# Mutating an antibody Fv against the toxin RelE

The binder covers a largely helical face of the addiction module toxin RelE from the Parcubacteria group, along with neighboring strands and loops. This surface mixes acidic side chains and lysines with aromatic and aliphatic groups. All structures and binding effects described here are computed predictions, not measurements.

Target sequence: MSIKNFEIRFFDEALDFIYQLSEADKAKILAHIKTMETDFDTVYTKLLKSPIRELVVKKYRLLFFIKKNTIYFVRGFIKKSQKTPIQEIHKAEDIYKMMQ

Starting Fv: VH: QVQLQQPGADLVRPGVSVKLSCKASGYTFTDAFMNWVKQRPGQGLEWIGMINPEDDDTRLSQKFKDKATLTVDKSSSTAYMQLSSPTSEDSAVYYCARRSFASSIRAYWGQGTLVTVSA VL: DIVLTQSPASLTVSLGQRATISCRASKSLSIYGYNFLEWYQQKPGQPPKLLIYRASNLESGIPARFSGSGSRTDFTLTINPVEADDVATYYCQQLYEDPRTFGGGTKLEIK

Backbone model:
Amino acid sequence: MSIKNFEIRFFDEALDFIYQLSEADKAKILAHIKTMETDFDTVYTKLLKSPIRELVVKKYRLLFFIKKNTIYFVRGFIKKSQKTPIQEIHKAEDIYKMMQ
Amino acid sequence: QVQLQQPGADLVRPGVSVKLSCKASGYTFTDAFMNWVKQRPGQGLEWIGMINPEDDDTRLSQKFKDKATLTVDKSSSTAYMQLSSPTSEDSAVYYCARRSFASSIRAYWGQGTLVTVSA
Amino acid sequence: DIVLTQSPASLTVSLGQRATISCRASKSLSIYGYNFLEWYQQKPGQPPKLLIYRASNLESGIPARFSGSGSRTDFTLTINPVEADDVATYYCQQLYEDPRTFGGGTKLEIK
């Protein structure tokens, strides 16, 4: 039995981003997310600004935070530069605050 | 307000390629995918494909891969669909449609262009 | 391709009654409990109008007498009560995978 299992939830903009991608890219993103449910520590993610984290898959970035036992994906975008756009981090922070 | 402006009609000779336009306004053109949908007279809706104006990523239904070409012109905020080698089977209304990520209204449709391929 | 089968093909109801339209998908449209199915209304000479997104969410500006339910492969559009303005053809569309197919449509008429 797995010691660490997360539930997965999506906010509208993150979900809309994912399902508009090509079948191959969507499948790759969803495979990483599936692994995060049971083996979170094996998936490459970055802490951007506590508590906001970033899942990195090819040119795609998905911002999330963890609250209790649930991973909440809140933003999705194509990374065009080395830095995550500050506007995306702020939008994710606003959603996090709203859930407090 | 979001608007997708399409010409009302286009009369097309068989075999002569036609390029349908969809001029977008009221939003940032590169922030949304543009979809194209076919509807033959008296019949249902058929998804042709979509294009992401941000990076020109284009996806087509396999049925249309040799029939339709989707492009965009960012400077004029206009999406295009070219029909190659039209036949009578291509006579239909063609809609452009987009979905919003950041507004309360999630779908906007053009009024459609009636394409008639004359014999 | 995902096939969407709508039933009935046509439906006649009295004003004030409930109309129920079914859409069955050949493959589950669900990811983590989110269902990638939409409902559209189309009147003659007009483009389709989005009513319901992700199976059960009411689009802005659409009357609350429209509702959607169901999951995975079985979805329902309910109009209650039916009004004269609801005479139209209704389509489901899946956005789960390409091609983003539509159902065959259901014509609603008032007797």

Numbering is sequential along each chain, not by an antibody scheme. Binder residues are labeled heavy-chain or light-chain, and each round modifies the best design so far.

## Round 1

The model tests heavy-chain F101W with light-chain L95F + E97D, and the combination appears to impair binding greatly. Beforehand, heavy-chain Phe101 in CDR-H3 packs against target Asp16 and Gln20, light-chain Leu95 grazes target Tyr19, and light-chain Glu97 lies near the like-charged target Glu23. The mutant has no reliable pose, so its contacts cannot identify the cause. The starting design stays.

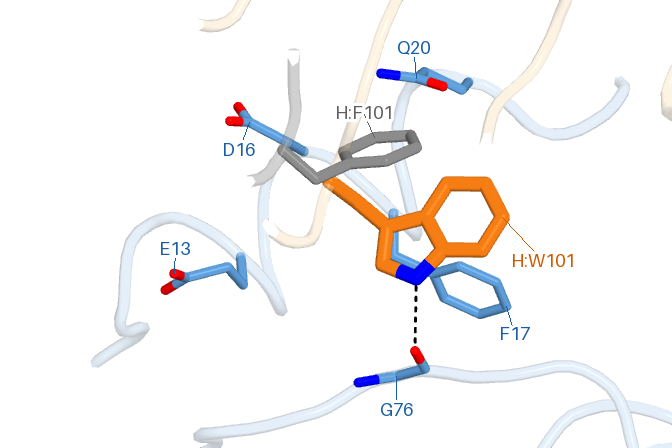
Heavy-chain F101W with target Glu13, Asp16, Phe17 and Gln20, showing the old side chain in gray, the new in orange and target residues in blue. In every panel, a dashed line is a polar contact in that particular model; the text counts only contacts that most of the models share.

## Round 2

Light-chain R100W yields a binder predicted to be tighter. In CDR-L3, the arginine's hydrogen bond to the target Tyr19 backbone gives way to tryptophan packing against target Gln20, which heavy-chain Met50 now also touches. A broad ring against glutamine plausibly outweighs the costs: heavy-chain Arg59 loses its bond to the target Leu21 backbone, and heavy-chain Asp57 approaches the like-charged target Asp25. The mutation is carried forward.

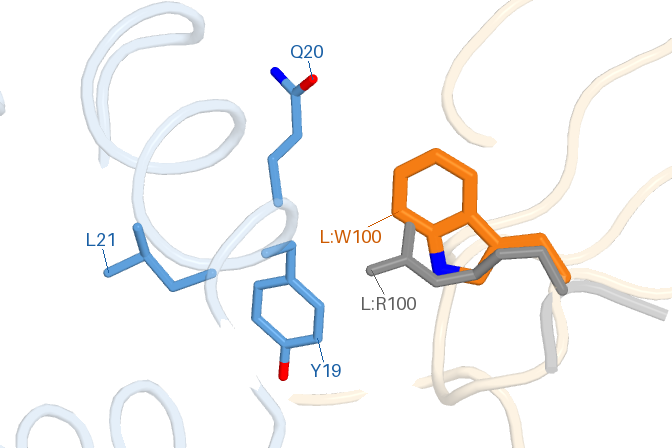
Light-chain R100W with target Tyr19, Gln20 and Leu21.

## Round 3

Per the model, heavy-chain S100H + F101Y with light-chain F36Y probably lowers affinity sharply. Heavy-chain His100 makes no lasting contact, but heavy-chain Tyr101 hydrogen-bonds to the target Gly76 backbone and light-chain Tyr36 to target Asp16. Meanwhile, heavy-chain Met50 leaves target Gln20, and light-chain Tyr32 loses its bond to target Glu37. The new polar contacts may not repay these losses, and the set is dropped.

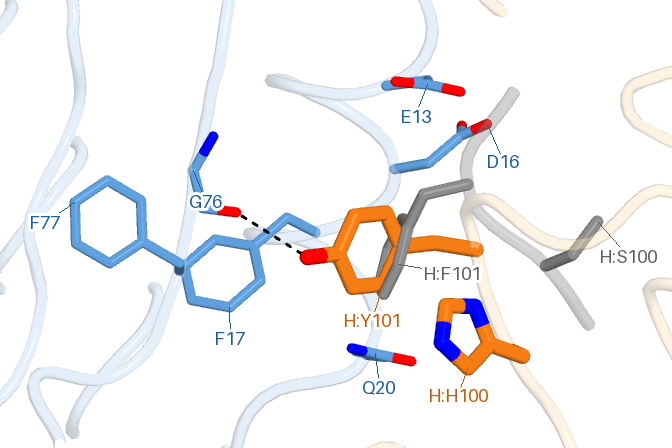
Heavy-chain F101Y + S100H with target Glu13, Asp16, Phe17, Gln20 and Gly76.

## Round 4

Modeling heavy-chain M50Y + A102N gives strongly impaired binding. In CDR-H2, the tyrosine trades methionine's packing on target Gln20 for a hydrogen bond to the target Ser22 backbone. The asparagine has no stable partner, where alanine brushed target Glu13. Heavy-chain Arg59 also loses contacts with target Gln20 and Leu21, suggesting that the bulkier ring disturbs its neighbors. Neither mutation is kept.

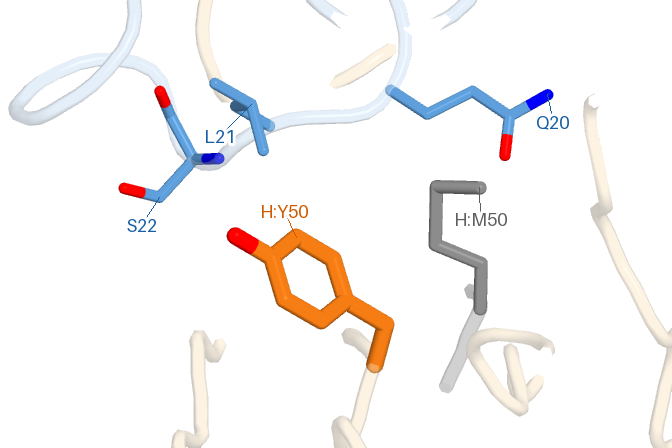
Heavy-chain M50Y with target Gln20, Leu21 and Ser22.

## Round 5

Heavy-chain R99V with light-chain Y96F is modeled next, and it appears to enhance binding. Light-chain Phe96 keeps the tyrosine's backbone hydrogen bond to target Lys26 and adds packing on target Tyr19. Heavy-chain Val99 makes no persistent contact, and the arginine only skimmed target Gln20. Heavy-chain Arg59 regains its bond to the target Leu21 backbone. Aromatic packing is a plausible benefit, though neither mutation is tested alone. Both are carried forward.

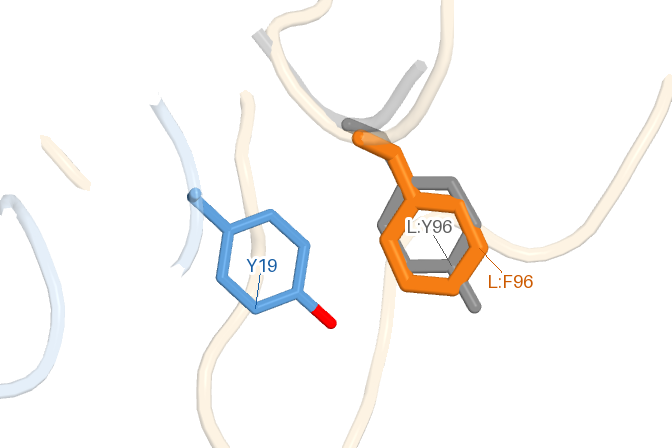
Light-chain Y96F with target Tyr19.

## Round 6

Applying heavy-chain A102S with light-chain F36L + L95G yields a tighter predicted binder. Light-chain Leu36 preserves the phenylalanine's packing on target Leu15 and Tyr19, while light-chain Gly95, like the leucine, scarcely touches the latter. Heavy-chain position 102 exchanges a backbone bond to target Glu13 for packing on target Asp12.

Nearby, heavy-chain Ser104 and Ile105 engage target Glu13, and the heavy-chain Phe101 backbone bonds to target Asp16, which loses its salt bridge with heavy-chain Arg106. The smaller light-chain residues may let CDR-H3 settle differently against this acidic helix. All three mutations are carried forward.

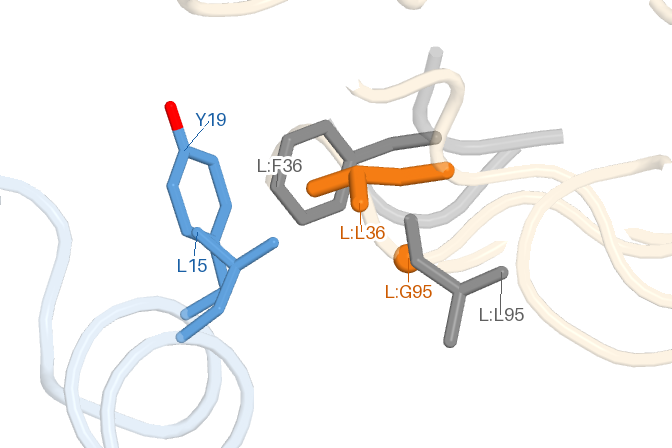
Light-chain F36L + L95G with target Leu15 and Tyr19.

## Round 7

According to the model, heavy-chain E54Q + S102K with light-chain Y34V probably causes a large drop in affinity. The neutral glutamine forfeits the salt bridge to target Lys80, and the new lysine sits near the like-charged target Lys91. In CDR-L1, valine still touches target Leu15 but loses the tyrosine's packing on target Arg9 and Phe10 and its bond to the latter's backbone. Any of these could contribute, and the set is discarded.

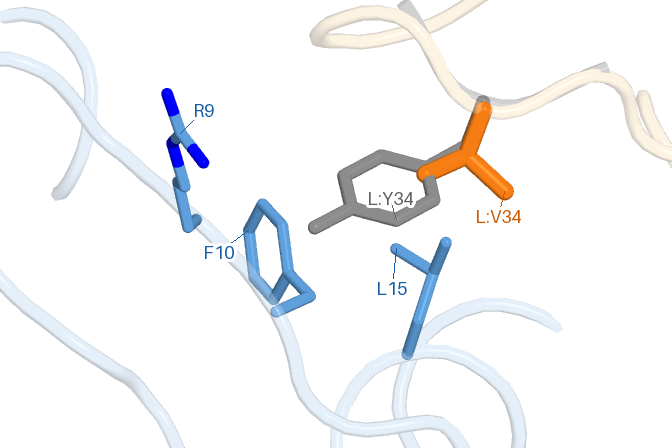
Light-chain Y34V with target Arg9, Phe10 and Leu15.

## Round 8

For heavy-chain F101Y + S104T with light-chain Y32P, the model returns severely impaired binding. The original heavy-chain residues hydrogen-bond to target Asp16 and Glu13, respectively. Light-chain Tyr32 packs against target Ile8, Phe10, Ile33 and Glu37 and bonds to that glutamate. Proline lacks both its reach and its hydroxyl, but with no dependable pose the cause remains uncertain. None is retained.

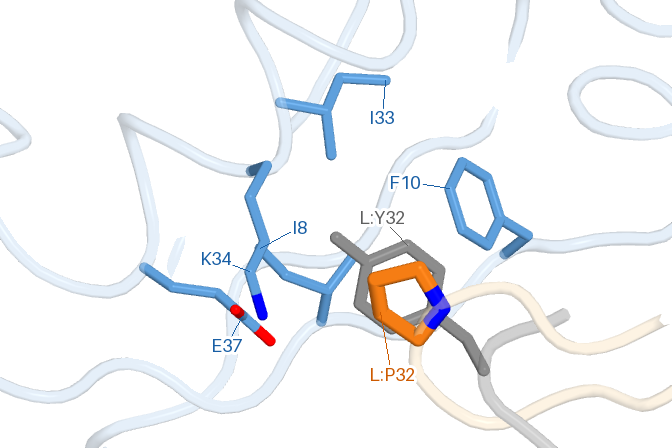
Light-chain Y32P with target Ile8, Phe10, Ile33 and Glu37.

## Round 9

Here the model examines heavy-chain F33R with light-chain L36V, which appears to weaken binding greatly. The CDR-H1 arginine packs on target Gln20, as phenylalanine did, and adds a bond to its backbone. The valine keeps target Tyr19 but loses target Leu15, perhaps because it is too short. Heavy-chain Ile105 also leaves target Glu13. The pair is dropped.

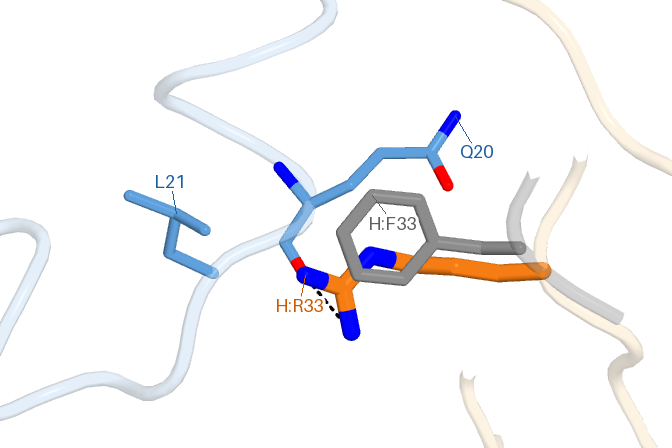
Heavy-chain F33R with target Gln20 and Leu21.

## Round 10

Heavy-chain R59Y with light-chain W100S yields a binder computed to be looser. The tyrosine still touches target Ser22, but loses the arginine's packing on target Leu21 and its bond to the target Gln20 backbone. The serine gives up tryptophan's packing on that glutamine. New heavy-chain contacts from Thr30 and Asp31 to target Lys80 apparently do not compensate. The best design so far is unchanged.

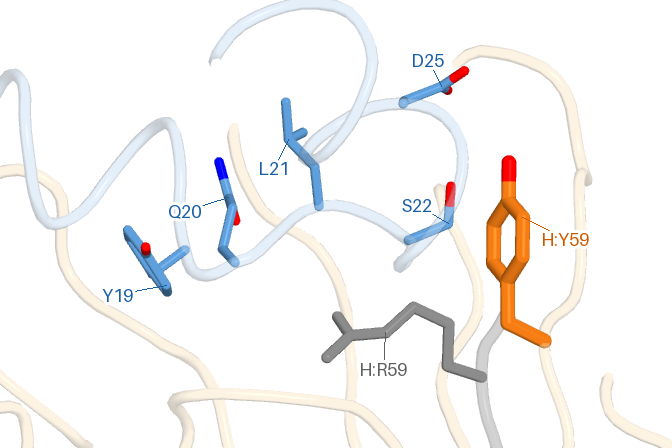
Heavy-chain R59Y with target Gln20, Leu21 and Ser22.

## Round 11

In the model, light-chain L36T + G95V probably lowers affinity steeply. Threonine, like valine in round 9, retains target Tyr19 but loses target Leu15. Light-chain Val95 adds bulk with hardly any target contact. Heavy-chain Phe101, Ser102 and Ser104 lose contacts with target Asp16, Asp12 and Glu13, suggesting that CDR-H3 is displaced. Neither mutation is kept.

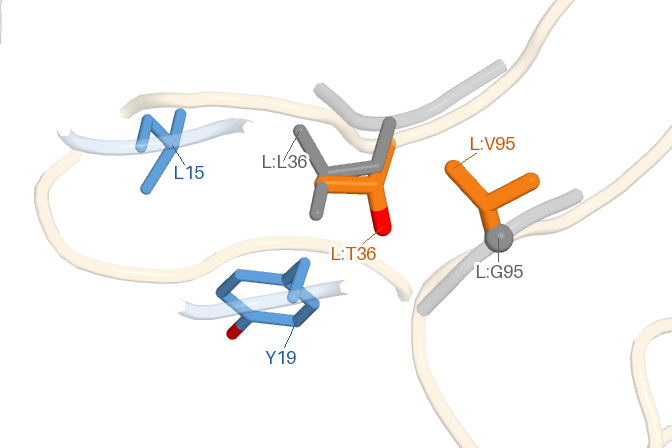
Light-chain L36T + G95V with target Leu15 and Tyr19.

## Round 12

The prediction for light-chain G95F is impaired binding. Like glycine, the ring only grazes target Tyr19. However, light-chain Phe96 loses its packing on that tyrosine, and heavy-chain Ile105 leaves target Glu13. This lone mutation suggests that bulk here acts indirectly, by shifting nearby residues. Glycine stays.

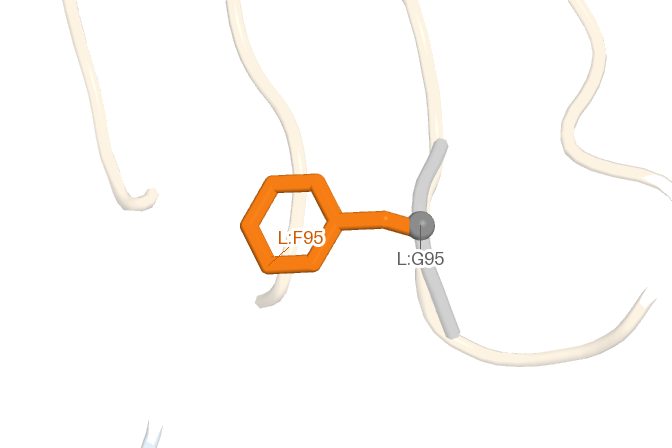
Close-up of light-chain G95F, with no target residue near enough to be drawn.

## Round 13

The modeled change is light-chain G95Y + D98G, and it appears to impair binding severely. The tyrosine gains a hydrogen bond to target Asp16, but heavy-chain Phe101 loses its own, and heavy-chain Ser102 leaves target Asp12. Light-chain Gly98 keeps the backbone bond to target Glu23 while shedding both the aspartate's repulsion and its packing. Crowding at light-chain position 95 again offers a possible explanation. The pair is discarded.

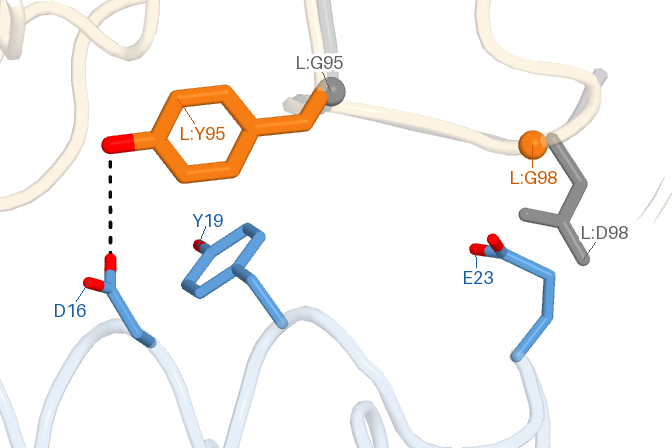
Light-chain D98G + G95Y with target Asp16, Tyr19 and Glu23.

## Round 14

Heavy-chain F33N + V99R with light-chain L36F yields a looser predicted binder. The asparagine replaces ring packing on target Gln20 with hydrogen bonds, and heavy-chain Met50 also leaves that residue. The restored arginine finds no steady partner, while the restored phenylalanine touches target Leu15 and Tyr19 as leucine does. Reduced nonpolar cover may contribute, although heavy-chain Phe101 now packs on target Gln20. The set is dropped.

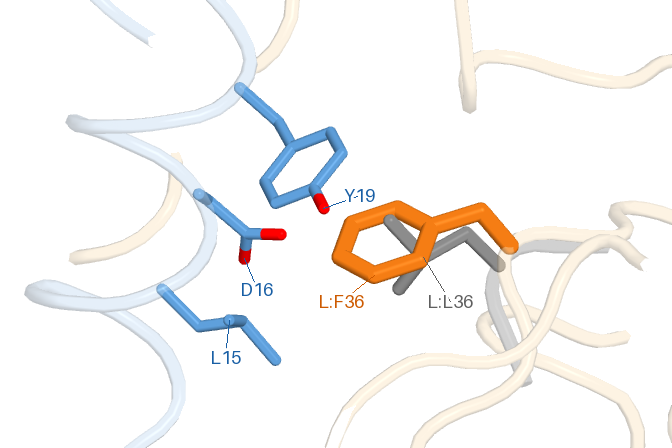
Light-chain L36F with target Leu15, Asp16 and Tyr19.

## Round 15

Per the model, heavy-chain N52D + F101L with light-chain Y32G probably reduces affinity greatly. Heavy-chain Asn52 only brushes target Ile78, and heavy-chain Phe101 bonds to target Asp16 through its backbone. Glycine removes the whole light-chain ring that lies against target Ile8, Phe10, Ile33 and Glu37. No trustworthy pose emerges, so the mutations cannot be weighed separately. None is kept.

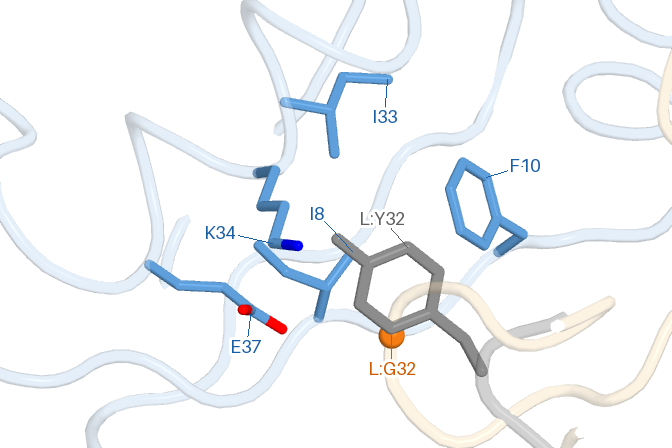
Light-chain Y32G with target Ile8, Phe10, Ile33 and Glu37.

## The resulting design

The best design overall comes from round 6 and carries heavy-chain R99V + A102S and light-chain F36L + L95G + Y96F + R100W. It is predicted to bind far better than the starting Fv, with a confidently modeled interface.

Final Fv: VH: QVQLQQPGADLVRPGVSVKLSCKASGYTFTDAFMNWVKQRPGQGLEWIGMINPEDDDTRLSQKFKDKATLTVDKSSSTAYMQLSSPTSEDSAVYYCARVSFSSSIRAYWGQGTLVTVSA VL: DIVLTQSPASLTVSLGQRATISCRASKSLSIYGYNLLEWYQQKPGQPPKLLIYRASNLESGIPARFSGSGSRTDFTLTINPVEADDVATYYCQQGFEDPWTFGGGTKLEIK

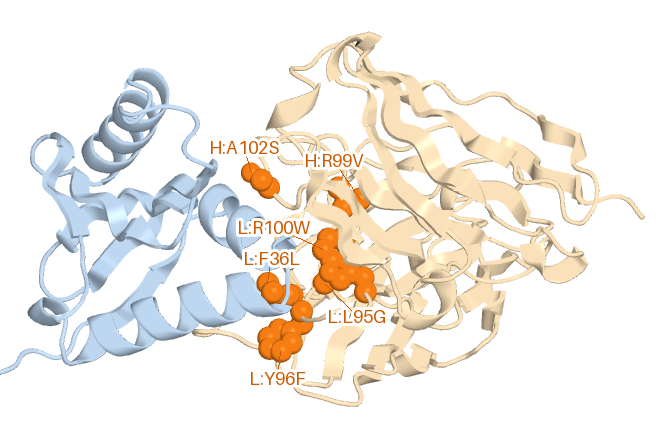
The final complex, with the target in pale blue, the binder in pale orange and side chains that differ from the start as orange spheres.

## What the predictions favor against RelE

The predictions favor aromatic and nonpolar cover over target Leu15, Tyr19 and Gln20. Light-chain Trp100, the only gain traced to a single mutation, joins heavy-chain Phe33 and Met50 against the glutamine. Light-chain Phe96 packs on the tyrosine, and light-chain position 36 appears to need leucine's reach to touch target Leu15 as well.

Around this core, the favored design keeps light-chain Tyr32 and Tyr34 against the patch around target Phe10. Heavy-chain Glu54 and Asp55 pair with target Lys80 and Lys59, light-chain Arg54 pairs with target Asp12, and heavy-chain Arg59 bonds to the target Gln20 backbone. Heavy-chain Phe101, Ser102, Ser104 and Ile105 line the acidic helix.

The predictions argue against bulk at light-chain position 95, short branched residues at light-chain position 36, and trading packing for extra hydrogen bonds. They also disfavor replacing heavy-chain Phe101 or either CDR-L1 tyrosine at the interface. Apart from light-chain G95F, these cautions rest on combined mutations and are less certain for any single position.